The starting design is a 69-residue helical minibinder that rests its first and third helices against a glutathione S-transferase from Caenogastropoda. Every structure and verdict here reflects a computer model's view of the interface, and none comes from a lab experiment.

Target sequence: MAAGTLPKMKLWYCPMLRSTRCIWLVKELGIEEAVEYKYVPIGPPPPASEREEYRKVVHPHGTVPALEVEGRPPVLESAAICMYLADLCGRLAPEPKDRAEYYNWILYCSSRLDEAMTALALQWMFTPKDQQKQEVITKYLSVANICLDNAERALEDRQFILGPELTAADCVLGYNVVWASVPHMNGGQLLKGRPNLTAYLGRIQARPALKEALAIEKL

Starting binder: MSDEEKLERLEEQLDVFLRRIDEYVNDEDIPESIDPEKYERFWLAFMRFFFYPEEAEEEVIEAFDEVFG

Folding the sequences together gives this model.
């Protein structure tokens, strides 16, 4: 809330990639006046020299997001950025004594669900149909289904993944749920049979902050 | 058009886009004959097509033709 007491920050992003998690959280926290959004065309392959300069100057692995923080080390993973921003603002994270489930969901999503969703998207959305590897699809669909079933169960009688209120864990999980609903992801069927996740998707999509984050364009 | 027919059309259109992109990108760099600014606009429209296929279809086809036509 007191954006004037926050360090100045720069968030490197590309539309429709995982930087959207961070833009969503920045908007939920209401701290945009402290955060400059910086577009990088990392999704479309930029010229080799530009890719190498970005890796050298901004992000050693060459991905988005990257958060530069004035006077502090950069934060280079989308889930770490979400946790860092929530802690920096003292909002949208549970109290330290109640963080076991919060850390579990964030890291579970970042390590298991993200990997599965990326592998599936690479096949279904970014590989010609006759070149798609069914063994990869079968493997990662199994992983994704386990993760989505666990989230479905955890959302029983909950508005958000940790309870009645949105936290940074929802920015991490929720973006995967948005991707799970996309028509090219298993014909839009990843949420089939998962009414709690379907209702959850409707709740997060109704939030102005997520609508704005999903609509972000090249600035 | 039925939901099944819509899905088939989207998959066919996606396949066309991916084969064309694959011809250029798997040579490690975008060919110098491709305008990088037009390719960037195409790629962003392509990502919108995944999320909003009916709304973005005309835009992505136009951008594709500007790059590859």
């Amino acid at each position: 809330m007191a954006a004037g007491t926050l360090p100045k920050m720069k968030l490197w992003y590309c539309p429709m990639l995982r930087s959207t998690r961070c833009i969503w959280l920045v908007k939920e926290l209401g701290i945009e006046e402290a955060v400059e959004y910086k577009y990088v065309p990392i999704g479309p392959p930029p010229p080799a020299s530009e890719r190498e300069e970005y890796r050298k100057v901004v992000h050693p692995h060459g991905t988005v997001p990257a958060l530069e923080v004035e006077g502090r080390p950069p934060v280079l993973e989308s889930a770490a950025i979400c946790m860092y921003l929530a802690d920096l603002c003292g909002r949208l994270a549970p109290e330290p004594k109640d963080r076991a489930e919060y850390y579990n969901w964030i890291l579970y999503c970042s390590s298991r669900l993200d990997e599965a969703m990326t592998a599936l998207a690479l096949q279904w959305m970014f590989t010609p149909k006759d070149q798609q590897k069914q063994e990869v699809i079968t493997k990662y669909l199994s992983v994704a289904n386990i993760c989505l079933d666990n989230a479905e169960r955890a959302l029983e009688d909950r508005q958000f993944i940790l309870g009645p209120e949105l936290t940074a864990a929802d920015c991490v999980l929720g973006y995967n749920v948005v991707w799970a609903s996309v028509p090219h992801m298993n014909g839009g069927q990843l949420l089939k049979g998962r009414p709690n996740l379907t209702a959850y998707l409707g709740r997060i999509q109704a939030r102005p902050a997520l609508k704005e984050a999903l609509a972000i364009e090249k600035l | 058009m039925s939901d099944e027919e819509k899905l088939e059309r989207l998959e066919e259109q996606l396949d066309v886009f991916l084969r064309r992109i694959d011809e250029y990108v798997n040579d490690e760099d975008i060919p110098e004959s491709i305008d990088p600014e037009k390719y960037e606009r195409f790629w962003l429209a392509f990502m919108r097509f995944f999320f909003y296929p009916e709304e973005a279809e005309e835009e992505v086809i136009e951008a594709f033709d500007e790059v590859f036509g």

The binder's first helix follows the target from M125 to D130, with L18 making nonpolar contacts and E11, D15 and R19 making polar ones. The third helix sets E40 beside the target's K218 and W43 against a proline-rich loop around the target's P44. Farther along, the binder's M47, F50 and F51 meet a largely hydrophobic surface that includes the target's M16, F126, W179 and H184. Each round makes one substitution in the current lead, meaning the best design so far.

Round 1 tries W43F in the third helix, where the tryptophan touches the target's C14, L17, G43 and P44. True or false: relative to the starting design, W43F would favor binding.

Prediction: False; binding would be about the same. Phenylalanine keeps only G43 and P44, which suggests that a smaller ring against this loop is enough. The lead keeps W43.

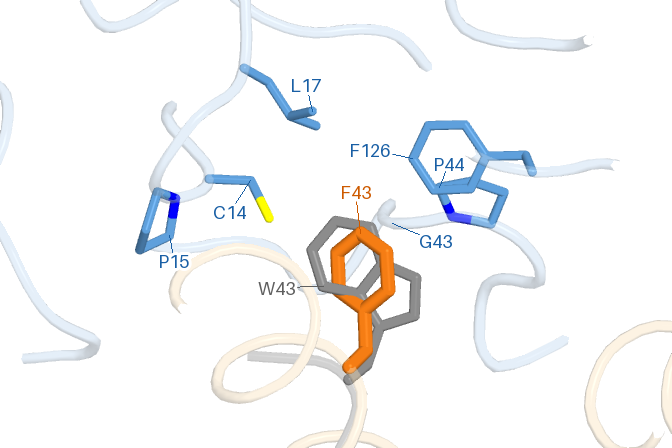
W43F near the target's C14, L17, G43 and P44, with the old side chain in gray, the new one in orange and target residues in blue. These views use one predicted model apiece and draw its polar contacts as dashes; the text counts only contacts that most of the models share.

Round 2 moves one helical turn along to the binder's F46, which leans on the target's F126. What is the expected binding outcome of F46W?

Prediction: Probably unchanged binding. Tryptophan meets the same partner and finds no new one, while the binder's E40 loses some packing against the target's K218. The substitution is not kept.

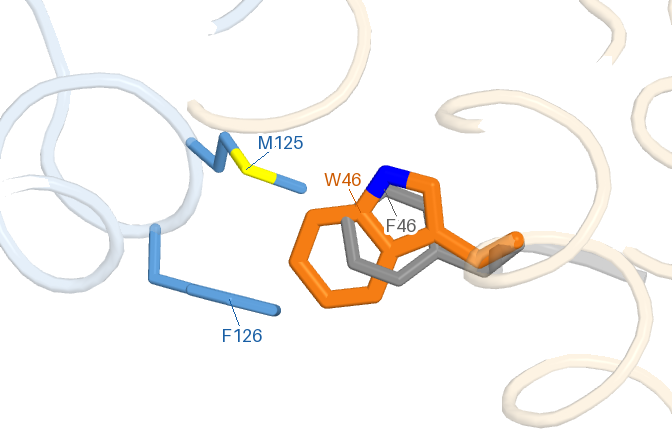
F46W beside the target's M125 and F126.

In round 3, F51Y adds a hydroxyl to a third-helix ring nestled among the target's M16, V178, W179 and V182. Does it weaken or strengthen binding?

Prediction: Weakens. The variant cannot be placed with confidence, so there are no new contacts to read. One possibility is that this greasy pocket offers a hydroxyl too little in exchange for the water it must shed. F51 stays.

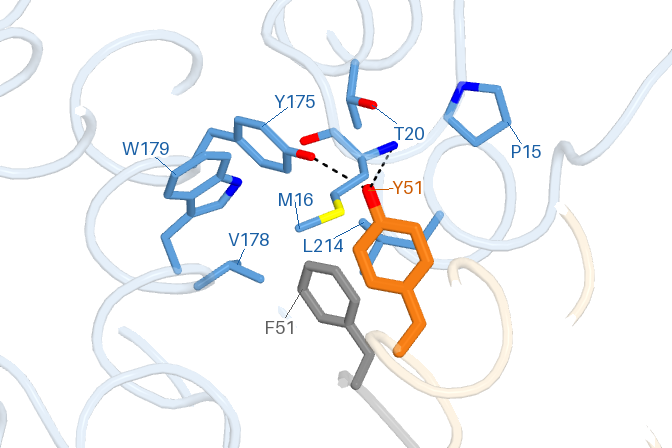
F51Y with target residues including M16, Y175, V178 and W179.

Round 4 takes the neighboring F50, which contacts the target's M125, F126 and H184. True or false: relative to the current lead, F50L would favor binding.

Prediction: True, by a large margin. Leucine keeps those partners, and its backbone forms a hydrogen bond to H184. Elsewhere the binder's L44, Y52 and P53 reach the target's K218, M16 and H184, respectively, although M47 loses the target's W179. The smaller side chain may let this end of the helix settle more snugly. F50L is carried forward.

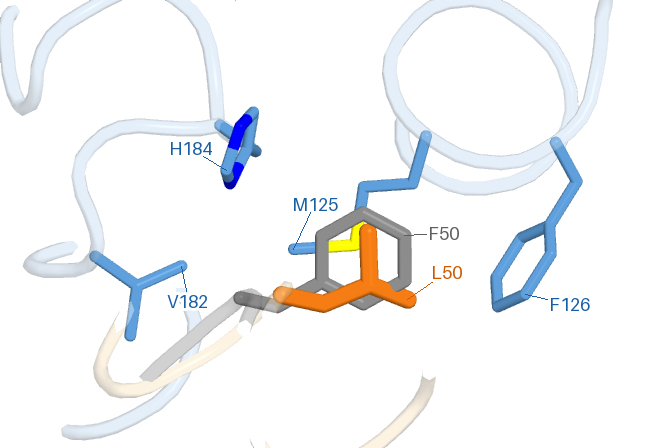
F50L among the target's M125, F126, V182 and H184.

Round 5 concerns the binder's E40, which forms a hydrogen bond with the target's Y39 and a salt bridge with its K218. What is the expected binding outcome of E40V?

Prediction: Probably diminished binding. Valine touches the target's Y39 and P41 but can make neither polar link, which is the likely cost. The binder's own Y39 also loses a hydrogen bond to the backbone of the target's P44.

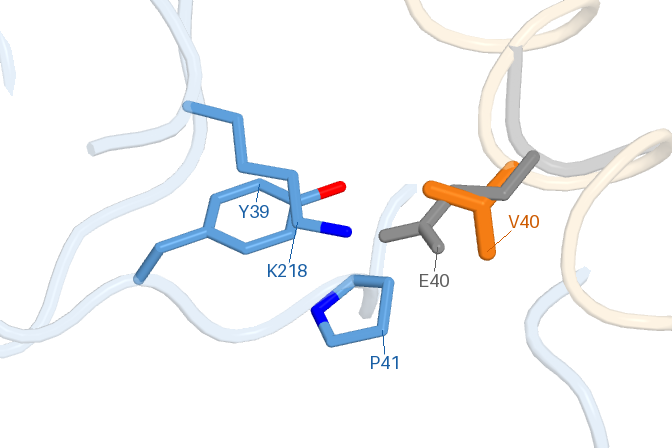
E40V near the target's Y39, P41 and K218.

Round 6 makes P53L in the fourth helix, where proline lies against the target's P183 and H184. Does this weaken or strengthen binding?

Prediction: Weakens. Leucine reaches the same residues, but the backbone hydrogen bond from the binder's L50 to H184 disappears. Proline restricts the shape of a backbone, and here it may hold the chain in a suitable position beside the target loop.

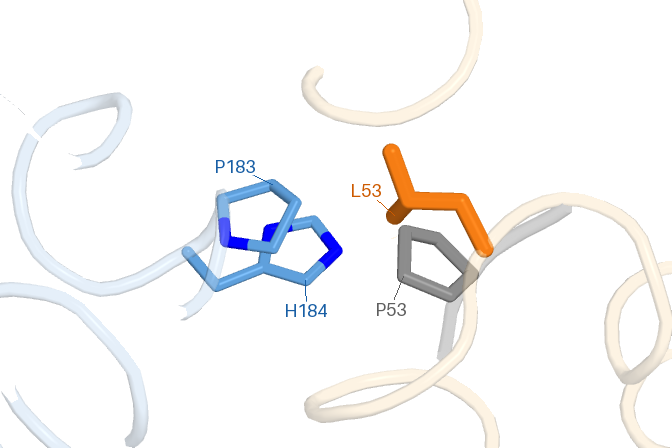
P53L beside the target's P183 and H184.

Round 7 turns to D15 in the first helix, which hydrogen-bonds to the backbone of the target's K129. True or false: D15L would favor binding.

Prediction: False; it would disfavor binding. Leucine trades that bond for contact with the target's P128, and the binder's Y39 again loses its bond to the target's P44. Extra nonpolar contact apparently does not repay the lost hydrogen bonds.

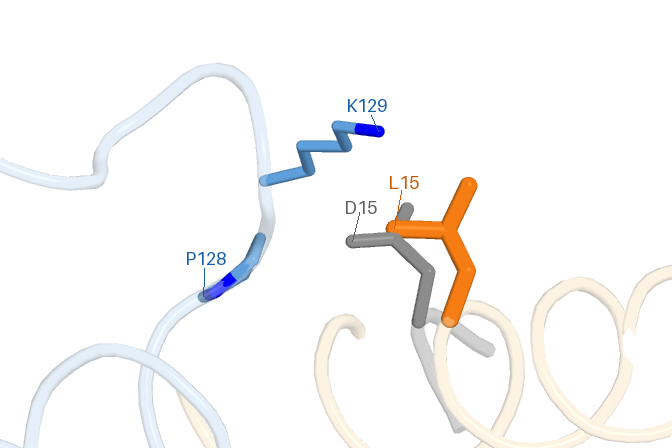
D15L next to the target's P128 and K129.

Round 8 changes the binder's Y39 itself, a third-helix residue that rests on the target's P44 and P45 and bonds to the P44 backbone. What is the expected binding outcome of Y39L?

Prediction: Probably unchanged binding. Leucine makes no consistent contact with the target, so the tyrosine seems dispensable. Its lost hydrogen bond is therefore unlikely to explain rounds 5 and 7 alone. The current lead stands.

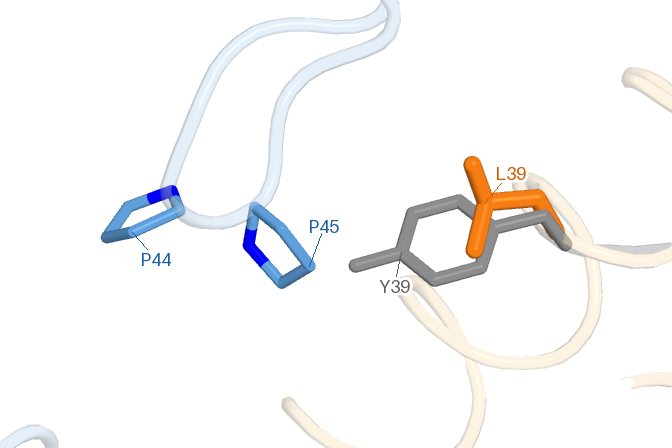
Binder substitution Y39L beside the target's P44 and P45.

Round 9 tries E40M, putting a long, uncharged side chain where glutamate links to the target's Y39 and K218. Does it weaken or strengthen binding?

Prediction: Weakens. Methionine touches the target's P15, Y39, E217 and L219, its backbone bonds to that tyrosine, and other contacts appear nearby. But the salt bridge goes, as do the links from the binder's L44 and L50 to the target's K218 and H184. Broader contact seems a poor substitute for the charge pair.

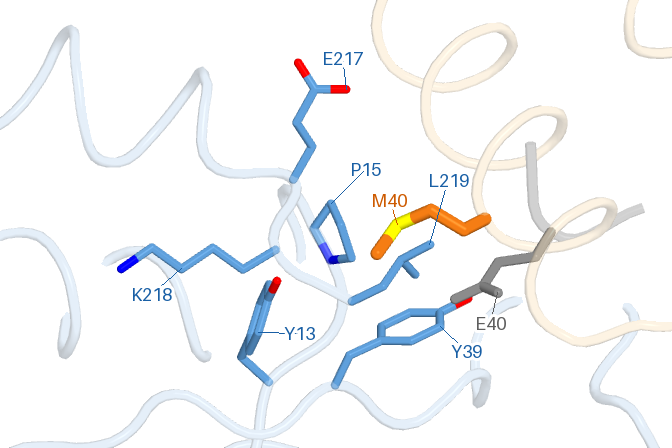
E40M near the target's P15, Y39, E217, K218 and L219, with the old binder laid onto the new pose.

In round 10, L18F enlarges a first-helix side chain that fits against the target's M125, F126, T127 and P128. True or false: this would favor binding.

Prediction: False; it would strongly disfavor binding. Phenylalanine has the same neighbors, but the binder's D15 loses its bond to the target's K129, while L44 and Y52 lose the target's K218 and M16. The bulkier ring may prop the binder away from its other contacts.

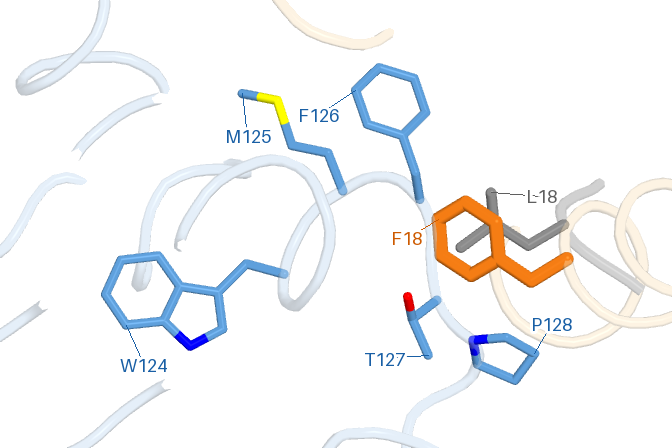
L18F against the target's W124 through P128.

Round 11 visits L10, a first-helix residue that only grazes the target's H184. What is the expected binding outcome of L10Y?

Prediction: Probably improved binding. Tyrosine is just as marginal a neighbor to H184, so its own contacts do not explain the result. The effect may be indirect: the binder's L7 gains the target's P183, Y24 gains the target's P46, and the binder's Y39 moves its hydrogen bond along the target backbone from P44 to P45. L10Y joins F50L in the current lead.

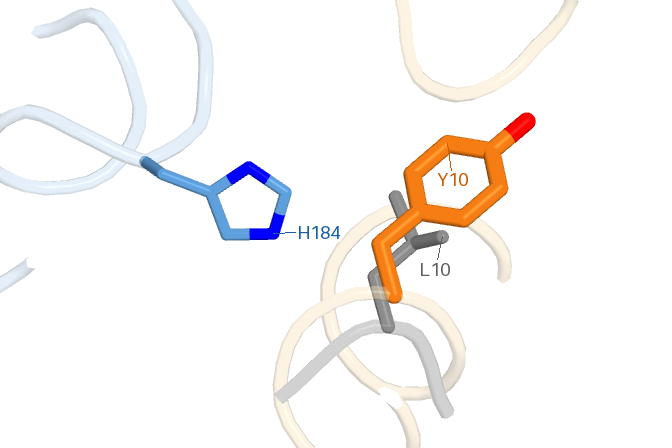
L10Y near the target's H184.

Round 12 makes L44Y in the third helix, where leucine contacts the target's P15 and K218. Does it weaken or strengthen binding?

Prediction: Weakens. Tyrosine keeps P15 but exchanges K218 for E217. Lysine has a long hydrocarbon stem as well as a charged tip, and a compact leucine may fit against it better than a large ring does.

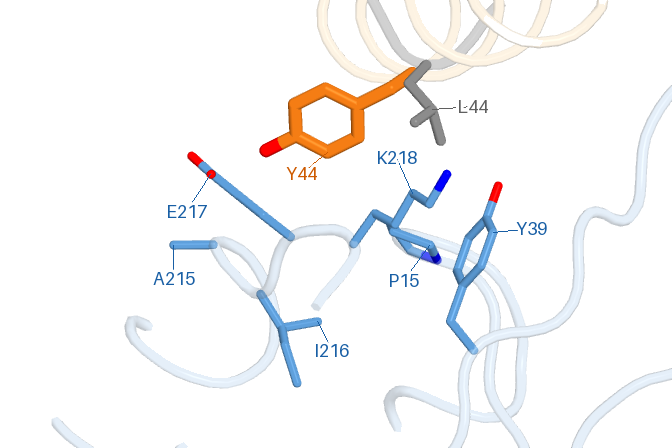
L44Y with target residues including P15, E217 and K218.

Round 13 returns to the binder's F51, still surrounded by the target's M16, V178, W179 and V182. True or false: relative to the current lead, F51P would favor binding.

Prediction: False; binding would be essentially unaffected. Proline keeps all but V178, and the binder's R48 gains hydrogen bonds to the target backbone at L214 and A215, perhaps offsetting the loss. Proline often disrupts helices, but it may be tolerated near this helix's end, and unlike tyrosine it brings no hydroxyl. The lead keeps F51.

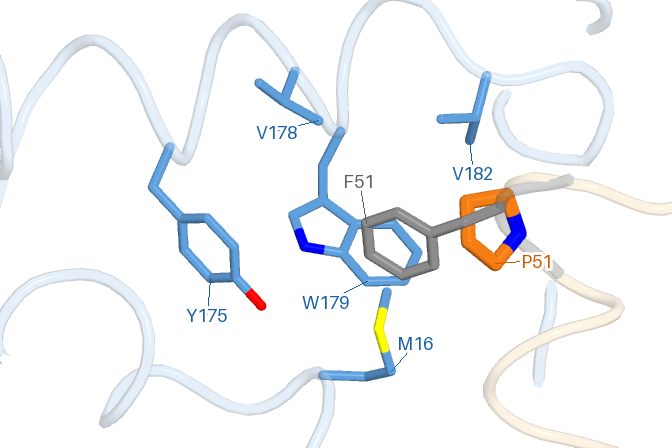
F51P among the target's M16, Y175, V178, W179 and V182.

In round 14, Y10E places a negative charge where the binder's tyrosine brushes the target's H184. What is the expected binding outcome?

Prediction: Probably diminished binding. Glutamate also makes little contact, while the binder's L7 and W43 lose the target's P183 and P45, respectively. Position 10 again seems to influence how the binder sits, though the mechanism is unclear.

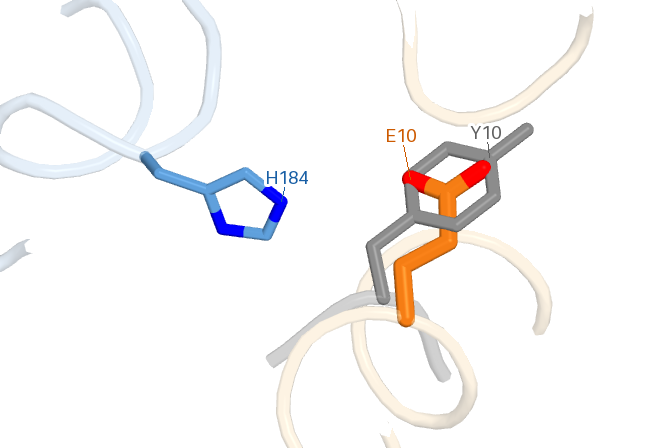
Y10E near the target's H184.

Round 15 repeats F46W, now with L10Y and F50L in place and the binder's F46 still against the target's F126. Does it weaken or strengthen binding?

Prediction: Weakens. Tryptophan retains F126, but the binder's W43 loses the target's P45 and F126, and Y24 loses the target's P46. The substitution was neutral in round 2. Now that W43 also touches F126, there may be less room for a second large ring.

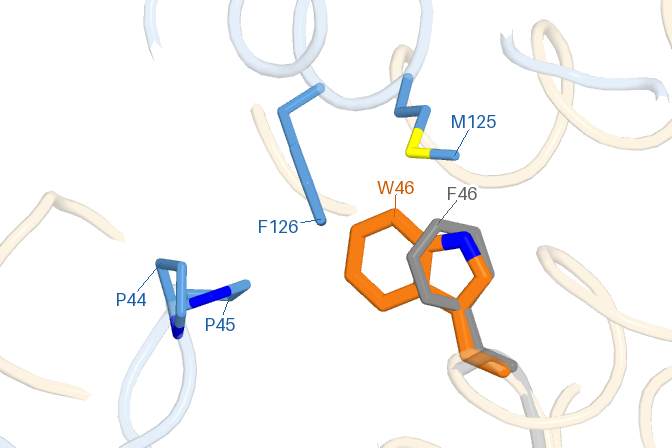
F46W with the target's P44, P45, M125 and F126.

Round 16 tries E40N, replacing the glutamate that engages the target's Y39 and K218 with a shorter, neutral polar residue. True or false: E40N would favor binding.

Prediction: False; it would disfavor binding. Asparagine preserves the hydrogen bond to the target's Y39 but loses K218. Other contacts shift too, including a new bond from the binder's D22 to the target's Q131. Valine, methionine and asparagine all forfeit the salt bridge, making it the likeliest reason glutamate is preferred.

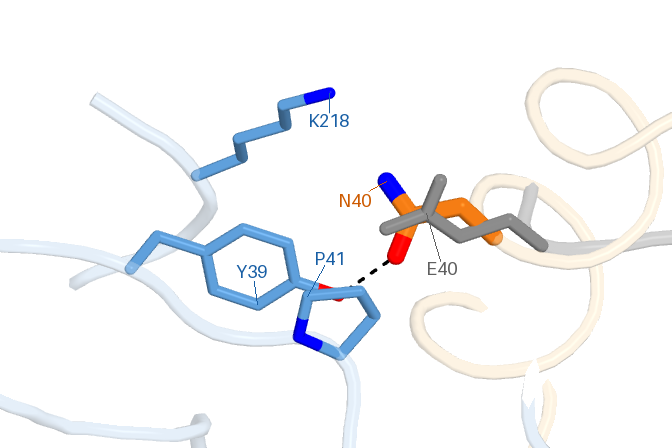
E40N near the target's Y39, P41 and K218.

Round 17 revisits the binder's W43, which in the current lead spans the target's G43, P44, P45 and F126. What is the expected binding outcome of W43L?

Prediction: Probably greatly diminished binding. Leucine only skims P45. The binder's L7 and L44 lose the target's P183 and K218, though R48 picks up the target's I216. Since phenylalanine was tolerated in the starting design, this loop seems to need a broad aromatic face, a common partner for glycine and proline.

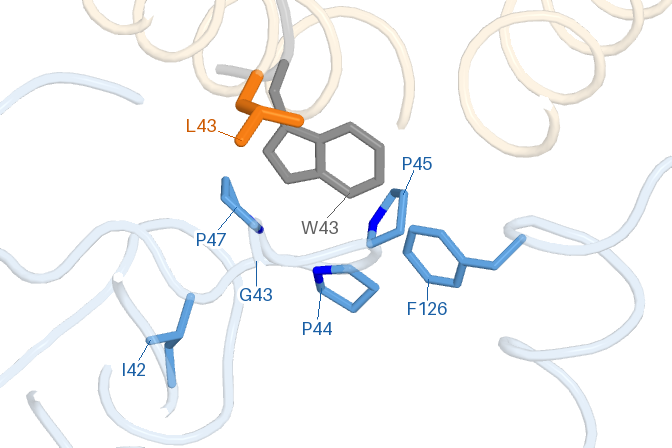
W43L with target residues including G43, P44, P45 and F126.

Round 18 makes P53V, putting a branched side chain where the binder's proline meets the target's P183 and H184. Does it weaken or strengthen binding?

Prediction: Weakens, and sharply. Valine holds no stable contact with the target, and distant contacts along the target's P44 to P46 rearrange. Together with P53L, this suggests that proline's constrained shape matters more than hydrophobicity alone.

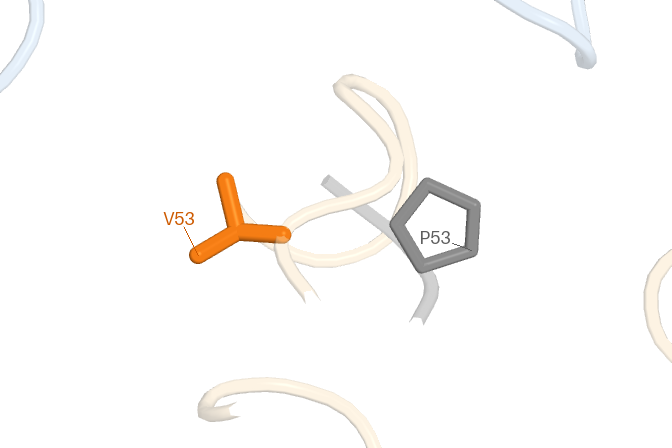
P53V with the old binder laid onto the new pose and no target residue near enough to draw.

The best design overall is L10Y/F50L, which has a confidently modelled interface and is predicted to bind far better than the start.

Final binder: MSDEEKLERYEEQLDVFLRRIDEYVNDEDIPESIDPEKYERFWLAFMRFLFYPEEAEEEVIEAFDEVFG

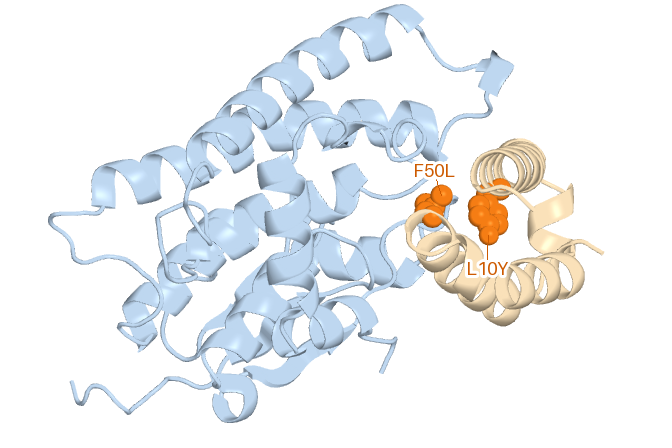
The final complex, with the target in pale blue, the binder in pale orange and the L10Y/F50L side chains as orange spheres.

So what does this target want from a binder? Along the third helix, the predictions favor glutamate at 40 to pair with the target's K218, an aromatic ring at 43 against the proline-rich loop, and leucine at 44. Around the target's H184, they favor leucine over phenylalanine at 50, the largest predicted gain, and proline at 53. Position 51 appears to suit a nonpolar residue, accepting phenylalanine or proline. In the first helix, the preferences are leucine at 18, a hydrogen-bonding aspartate at 15 and, for less obvious reasons, tyrosine at 10. The binder's Y39 looks replaceable despite its contacts.

The predictions disfavor extra bulk at 18 and 44, and also at 46 once L10Y/F50L is present. They likewise argue against removing the charge at 40, the aromatic ring at 43 or the proline at 53, making 15 nonpolar, or adding a hydroxyl at 51. Overall they favor hydrophobic side chains sized to their sites, with the polar links to the target's K129 backbone and K218 left intact.